Scientist: A methionine sits in the middle of the site, on a sheet of strands edged with charged side chains. The target is a Streptomyces serine proteinase inhibitor of the SSI family.

Its sequence: MSIRYARAARSVPFLATTAAALAISMATPAMAAAPPGPSADLGILVFHGDDIRQYGLECAPDGGSHPDAGTACDQLRKVDGNLLTLRPGSHPACQKPETDPVDVEIMGRWNGMITVFNERYPNPKCAEVSAGLVVPVH

The starting design, a 91-residue minibinder: SAVEEFERAARRFLRTGRKGDLDEVIEAFKRVIRVAFQDPREAQALLETIEVLERLLDGRQRAGRVSPKAARTMDDVLTNGKALVLRNAAQ

Predicted structure:
């Protein structure tokens, strides 16, 4: 009983749906969409001992393989892509001897501009407090 | 050049299997990715070098000449280097 009614319902609206889809596919919205805010496409490499981790970070729209692109892009938007804000500062963890170094390499584009950054942090805690919102450190 | 230095370091590691030689590969890799990012000809040279090194690594791993841990690290270097070159070319 139910199967035969389902087949009849599926065939009737086909032509109307196709016509509507064609009108929508021509619609300006697909051509006019602009990304909000500064766009970015950054490669991030984290070297710790023998471990090498790589993340792609995209902003506007936020994405890529980065585990928390939204938070990372929000932080970068706050500083307008100024990666020098990721450098070690005065935090006590950054004043320690370089016994467990973390190296970070970032390269790509922010708002169409070539953007590069490289830094060695003396330990993972220093890397976390300095850059942890943008650079996944563990 | 930075690509030649990276290739020499990688070939030395593949010959010896030593941890210290792998450490030198990683240091050379950090330098070569900076150069390859800024120069498309160096990026292409790096990509070609990586493809050769991938075949050599596979042969050394099958022959038991590189430990599984060291092979994973070297594979990560080559995979990440290739991904970087391809990402940059798409922009």

How do they meet?

Colleague: Every structure and outcome here is computed, not measured, with each effect drawn from comparing modelled interfaces. The binder lays helices 2 and 4 across the sheet. Its I33, F37 and L84 surround that methionine, target M107, while its I26, F29 and K30 rest against target F47. Salt bridges line the rim. This design is our initial reference, against which a swap is judged.

Scientist: What does R41E do in binder helix 3?

Colleague: Predicted affinity is essentially unchanged. Neither side chain holds a steady contact with the target, which may be why reversing the charge is tolerated. Binder R34 loses its touch on target N118, and the reference stays.

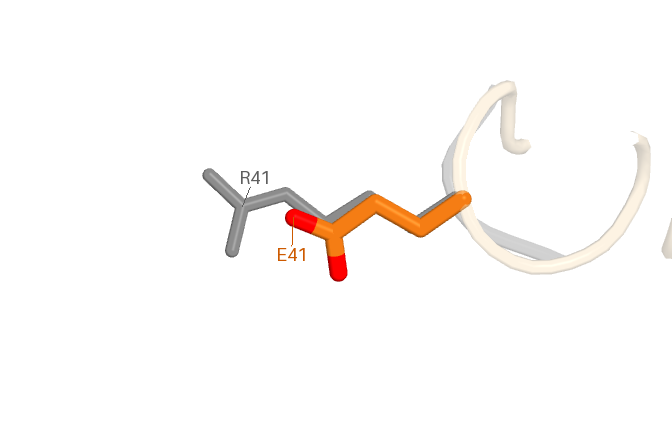
R41E, with no target residue near enough to draw; close-ups show old side chains in gray, new ones in orange and target residues in blue. These views use one predicted model apiece and draw its polar contacts as dashes; the text counts only contacts that most of the models share.

Scientist: And V3A, in helix 1?

Colleague: That brings a large predicted loss. Neither residue touches the target, yet the interface shifts: binder I33, R34 and N80 lose contacts with target E105, N118 and L45 respectively, while N80 and R87 find target I52 and G56. Perhaps valine helps hold the helices in register, though the contacts don't establish that.

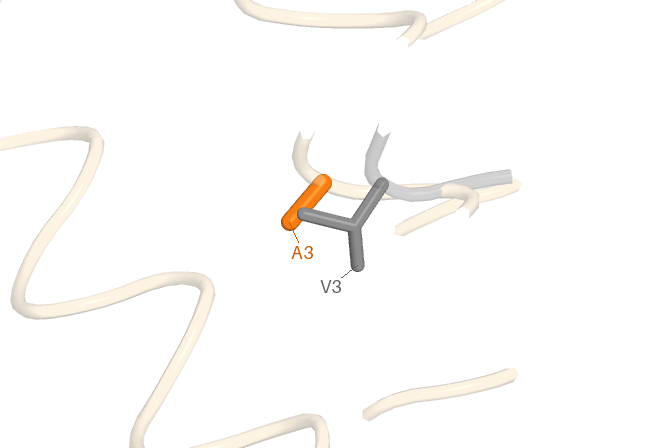
V3A, with no target residue close enough to show.

Scientist: What about D58E, in helix 3?

Colleague: It scores level with the reference and is not kept. The side chain gains a carbon, keeps its charge and still makes no lasting contact with the target.

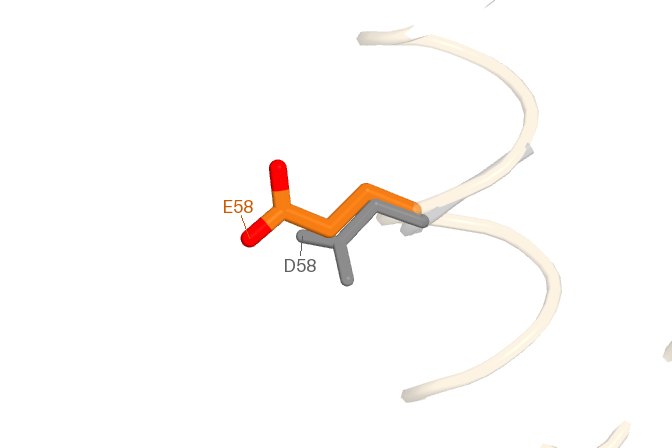
D58E, with no target residue within drawing range.

Scientist: How does N80I+L84F fare in helix 4?

Colleague: Predicted affinity is higher, and this becomes the reference. Binder N80 lay against target L45 and Q54, whereas isoleucine lies against I52 and Q54. F84 keeps leucine's contact with target M107, and binder Q91 lets go of target R109. A nonpolar side chain plausibly suits I52, and aromatic rings sit well against methionine, but this step cannot divide the credit.

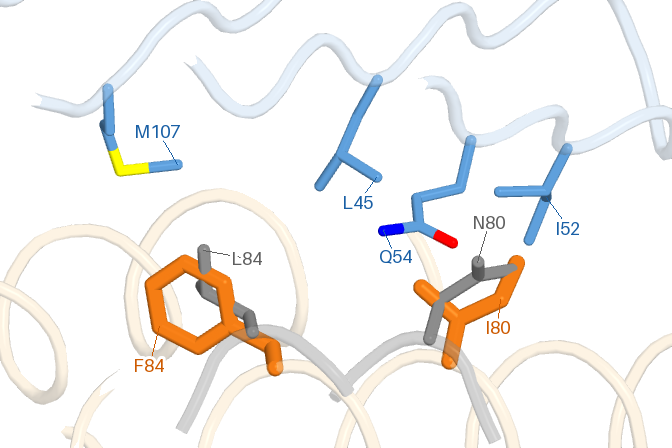
N80I+L84F beside target L45, I52, Q54 and M107.

Scientist: What happens with E27Q, in helix 2?

Colleague: It is predicted to destabilize the complex. Binder E27 forms a salt bridge with target R120, despite lying near the like-charged D103. Glutamine, similar in size but neutral, holds no steady contact. Binder R87 gains a hydrogen bond to the backbone of target L42, but the lost charge pair seems to matter more.

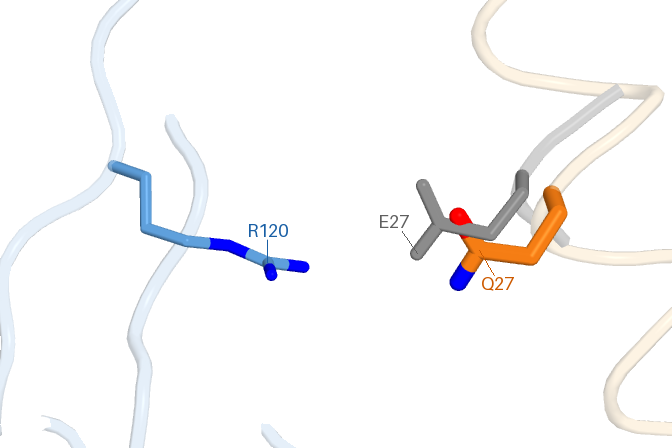
E27Q with target R120.

Scientist: And K30R, a turn along?

Colleague: It scores below the reference. Like lysine, arginine leans on target F47 and D103, pairs with D103 and sits near the positive R120. It even adds a salt bridge to target E105, while binder I33 reaches target L45. The contacts don't explain the loss, and extra ones evidently guarantee nothing.

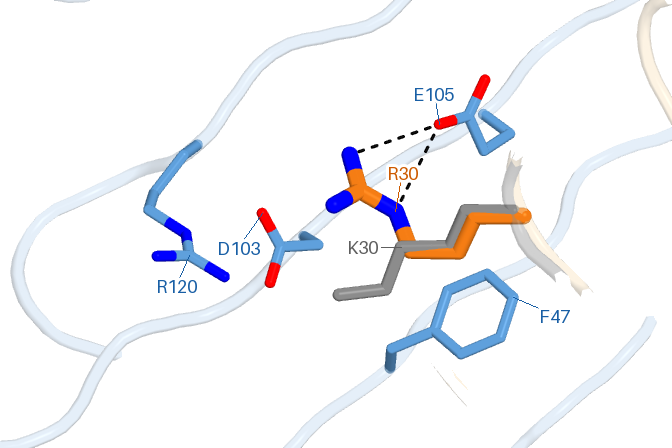
K30R among target F47, D103, E105 and R120.

Scientist: What about K30I+F37W, both in helix 2?

Colleague: The predicted loss is large, and the binder can no longer be placed reliably. Isoleucine cannot replace lysine's salt bridge to target D103, and tryptophan may be too bulky where phenylalanine fits against target M107, G108, I114 and V116. Either swap, or both, could be responsible.

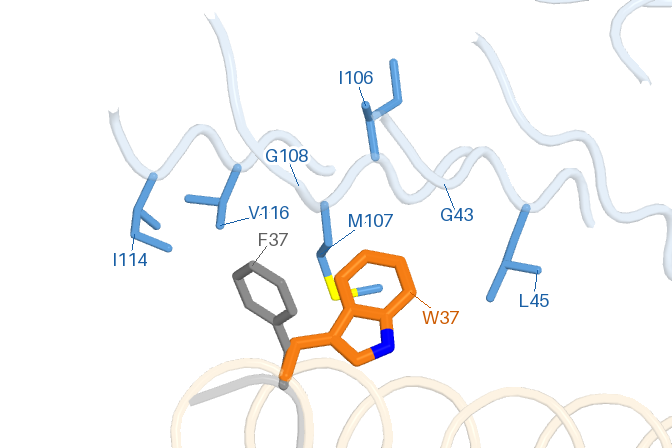
F37W, with the variant laid onto the earlier design's pose, near target G43, L45, I106, M107, G108, I114 and V116.

Scientist: How does K19Y+E27H do on the same helix?

Colleague: Predicted affinity is lower. Binder K19 trades its salt bridge with target D50 for a tyrosine that touches and hydrogen-bonds to it. H27, like glutamine earlier, loses the link to target R120. That could account for the drop, so tyrosine's own effect is unknown.

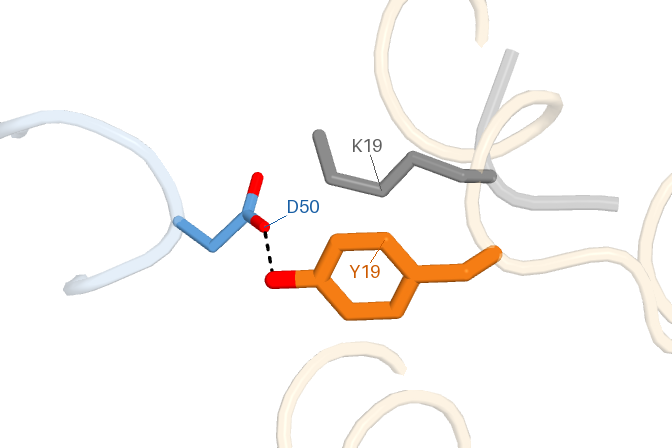
K19Y beside target D50, with the old binder laid onto the new pose.

Scientist: And D23S, between those positions?

Colleague: The prediction hardly moves, so the reference stands. Binder D23 sits near target D50, acid beside acid, and serine removes that pairing without making a contact. Any repulsion is presumably weak, perhaps softened by neighboring binder K19.

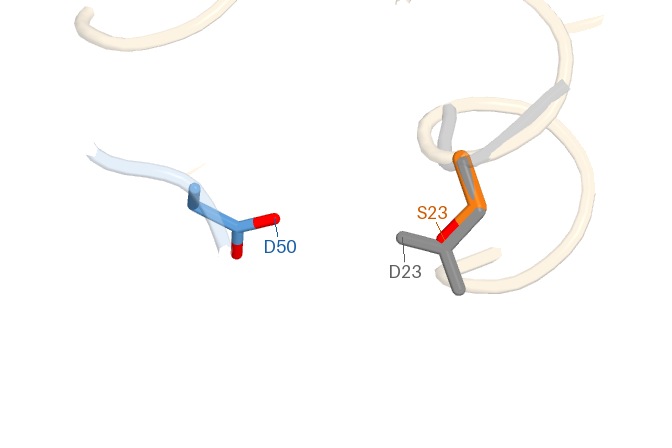
D23S near target D50.

Scientist: What does R34K do, further along helix 2?

Colleague: It scores about the same and is not carried forward. Lysine preserves arginine's salt bridge with target E105 but gives up the contact with N118, while binder I33 picks up target L45. Either long, positive side chain appears to serve.

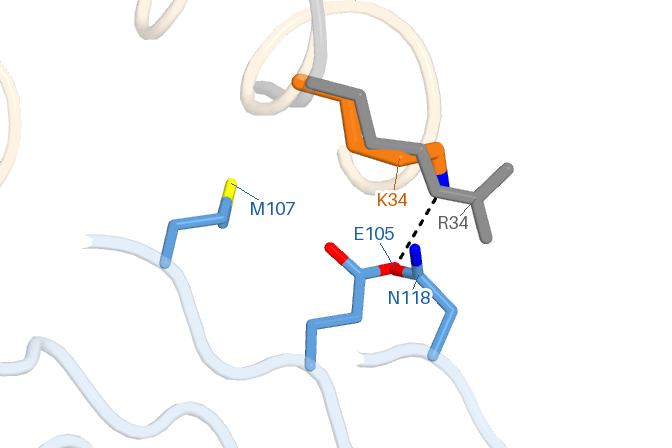
R34K with target E105, M107 and N118.

Scientist: And R34H?

Colleague: Here there is a predicted loss. Histidine hydrogen-bonds to target E105 and touches M107, but the salt bridge and the N118 contact are gone. Since lysine manages without N118, the likely cause is that a shorter, mostly neutral ring is a weaker partner for E105.

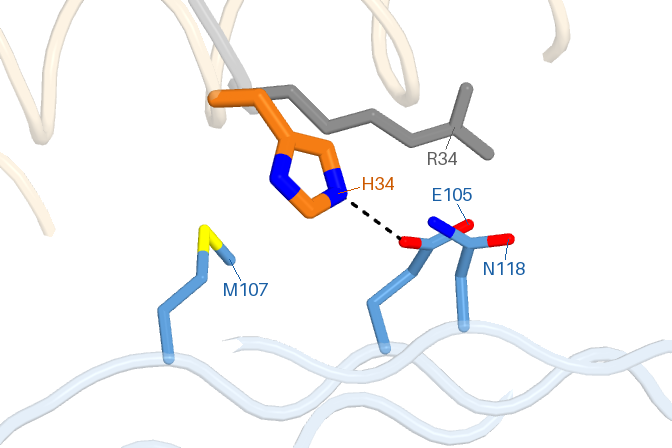
R34H with target E105, M107 and N118.

Scientist: What comes of F29Y+F37L, also in helix 2?

Colleague: It scores far below the reference, and no dependable arrangement of the complex emerges. Tyrosine adds a hydroxyl to the ring that met target F47, and leucine shrinks the side chain covering the patch around target M107. Both could spoil a close nonpolar fit, and the step doesn't separate them.

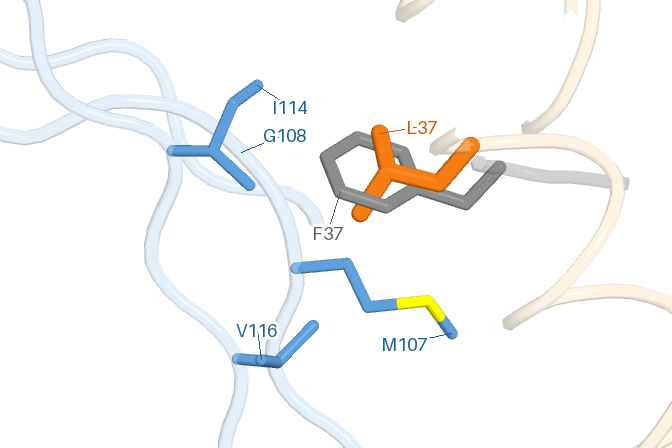
F37L against target M107, G108, I114 and V116.

Scientist: How about I26M+F84Y, in helices 2 and 4?

Colleague: Predicted affinity is much lower. M26 keeps isoleucine's contact with target F47 and adds I52, and Y84 still meets target M107. Binder R34, K69 and V77 also gain contacts, with target M107, D50 and I52 respectively, so lost contacts are not the explanation. Burying a hydroxyl or immobilizing a flexible methionine might be costly, but neither swap is tested alone.

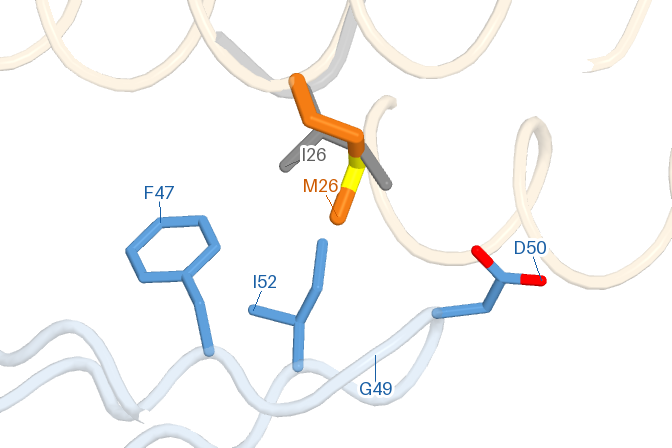
I26M near target F47, G49, D50 and I52.

Scientist: What does T49A do, in helix 3?

Colleague: It gives a predicted gain and joins the reference. Neither side chain has a steady target contact, so the interface offers no explanation. Alanine favors helices more than threonine does and may steady the binder's own fold.

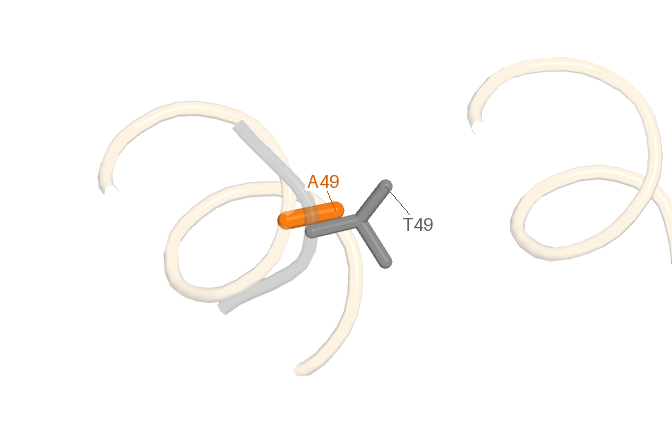
T49A, with no target residue near enough to appear.

Scientist: And F37L+R87K, in helices 2 and 4?

Colleague: The pair is predicted to destabilize the complex severely. K87 retains arginine's salt bridge with target D41, but L37 touches only target M107, abandoning G108, I114 and V116. Binder I33 also loses target E105, although binder R34 and K69 gain target N118 and D50. The uncovered patch is the likelier cause, consistent with the other F37L step, though that swap never appears alone.

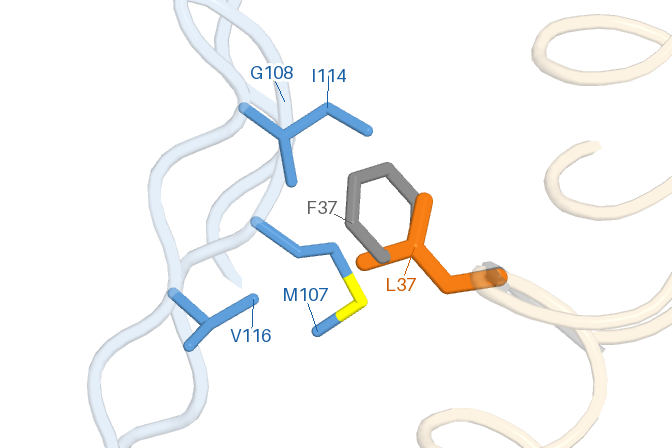
F37L beside target M107, G108, I114 and V116.

Scientist: What about E27V+Q91Y, in helix 2 and at the binder's tail?

Colleague: It scores below the reference. Q91, which in the current reference again hydrogen-bonds to target R109, gives way to a tyrosine that lies against target D41 and hydrogen-bonds to it, backbone included. Binder T73 gains a bond to the backbone of target D50. Valine, however, cannot pair with target R120, a loss shared by every swap at 27, and this may mask any benefit from tyrosine.

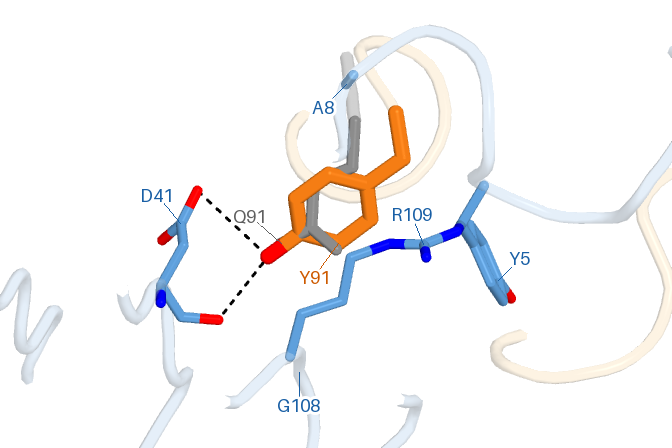
Q91Y near target Y5, A8, D41, G108 and R109, with the old binder laid onto the new pose.

Scientist: How does N88Y fare, in helix 4?

Colleague: It is predicted to stabilize the complex, and it is kept. Asparagine had no steady partner, but tyrosine lies across target D41, L42 and G43 and hydrogen-bonds to the L42 backbone. Glycine's lack of a side chain probably leaves room for the ring. Binder R87 also gains a salt bridge with target E58.

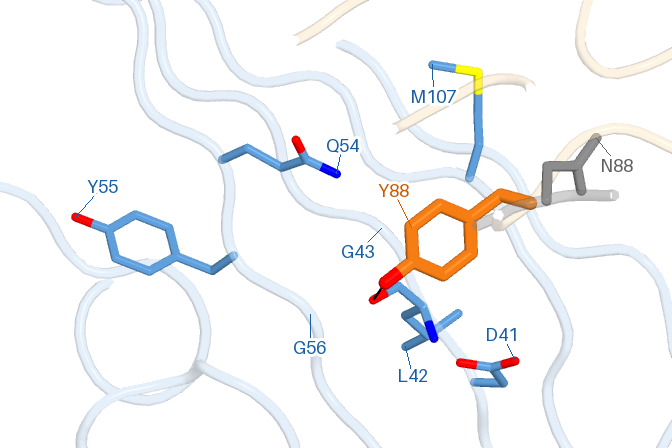
N88Y among target D41, L42, G43, Q54, Y55, G56 and M107.

Scientist: Which design comes out best?

Colleague: The one carrying T49A+N80I+L84F+N88Y. It scores far above the start, and its interface is predicted with confidence.

Its sequence: SAVEEFERAARRFLRTGRKGDLDEVIEAFKRVIRVAFQDPREAQALLEAIEVLERLLDGRQRAGRVSPKAARTMDDVLTIGKAFVLRYAAQ

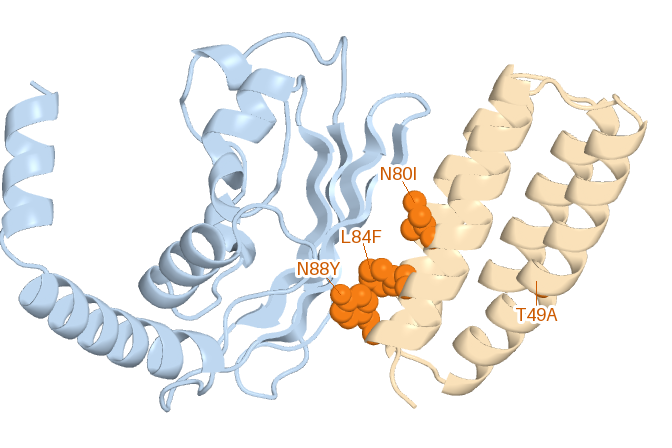
The whole final complex, with the target pale blue, the binder pale orange and side chains that differ from the start as orange spheres.

Scientist: So what does this target want from a binder?

Colleague: The predictions favor a nonpolar center, with binder I33, F37 and F84 around target M107, I26 and F29 against target F47, and I80 against target I52. The support for I80 and F84 comes as a pair. Tyrosine at binder 88 extends that surface over target G43 and bonds to the backbone beside it.

At the rim, they favor lysine at binder 30 for target D103 and arginine or lysine at 34 for target E105, while binder K19 pairs with target D50 and R87 with target D41 and E58. Glutamate at 27 outscores every variant that replaces it, although its bridge to target R120 is absent from the final model. Away from the interface, valine at 3 and alanine at 49 are preferred.

They argue against removing the charge at 27 or 34 and against arginine at 30. Resizing F37, adding a hydroxyl to F29 or F84, and putting methionine at 26 also look risky, though that evidence comes only from paired swaps.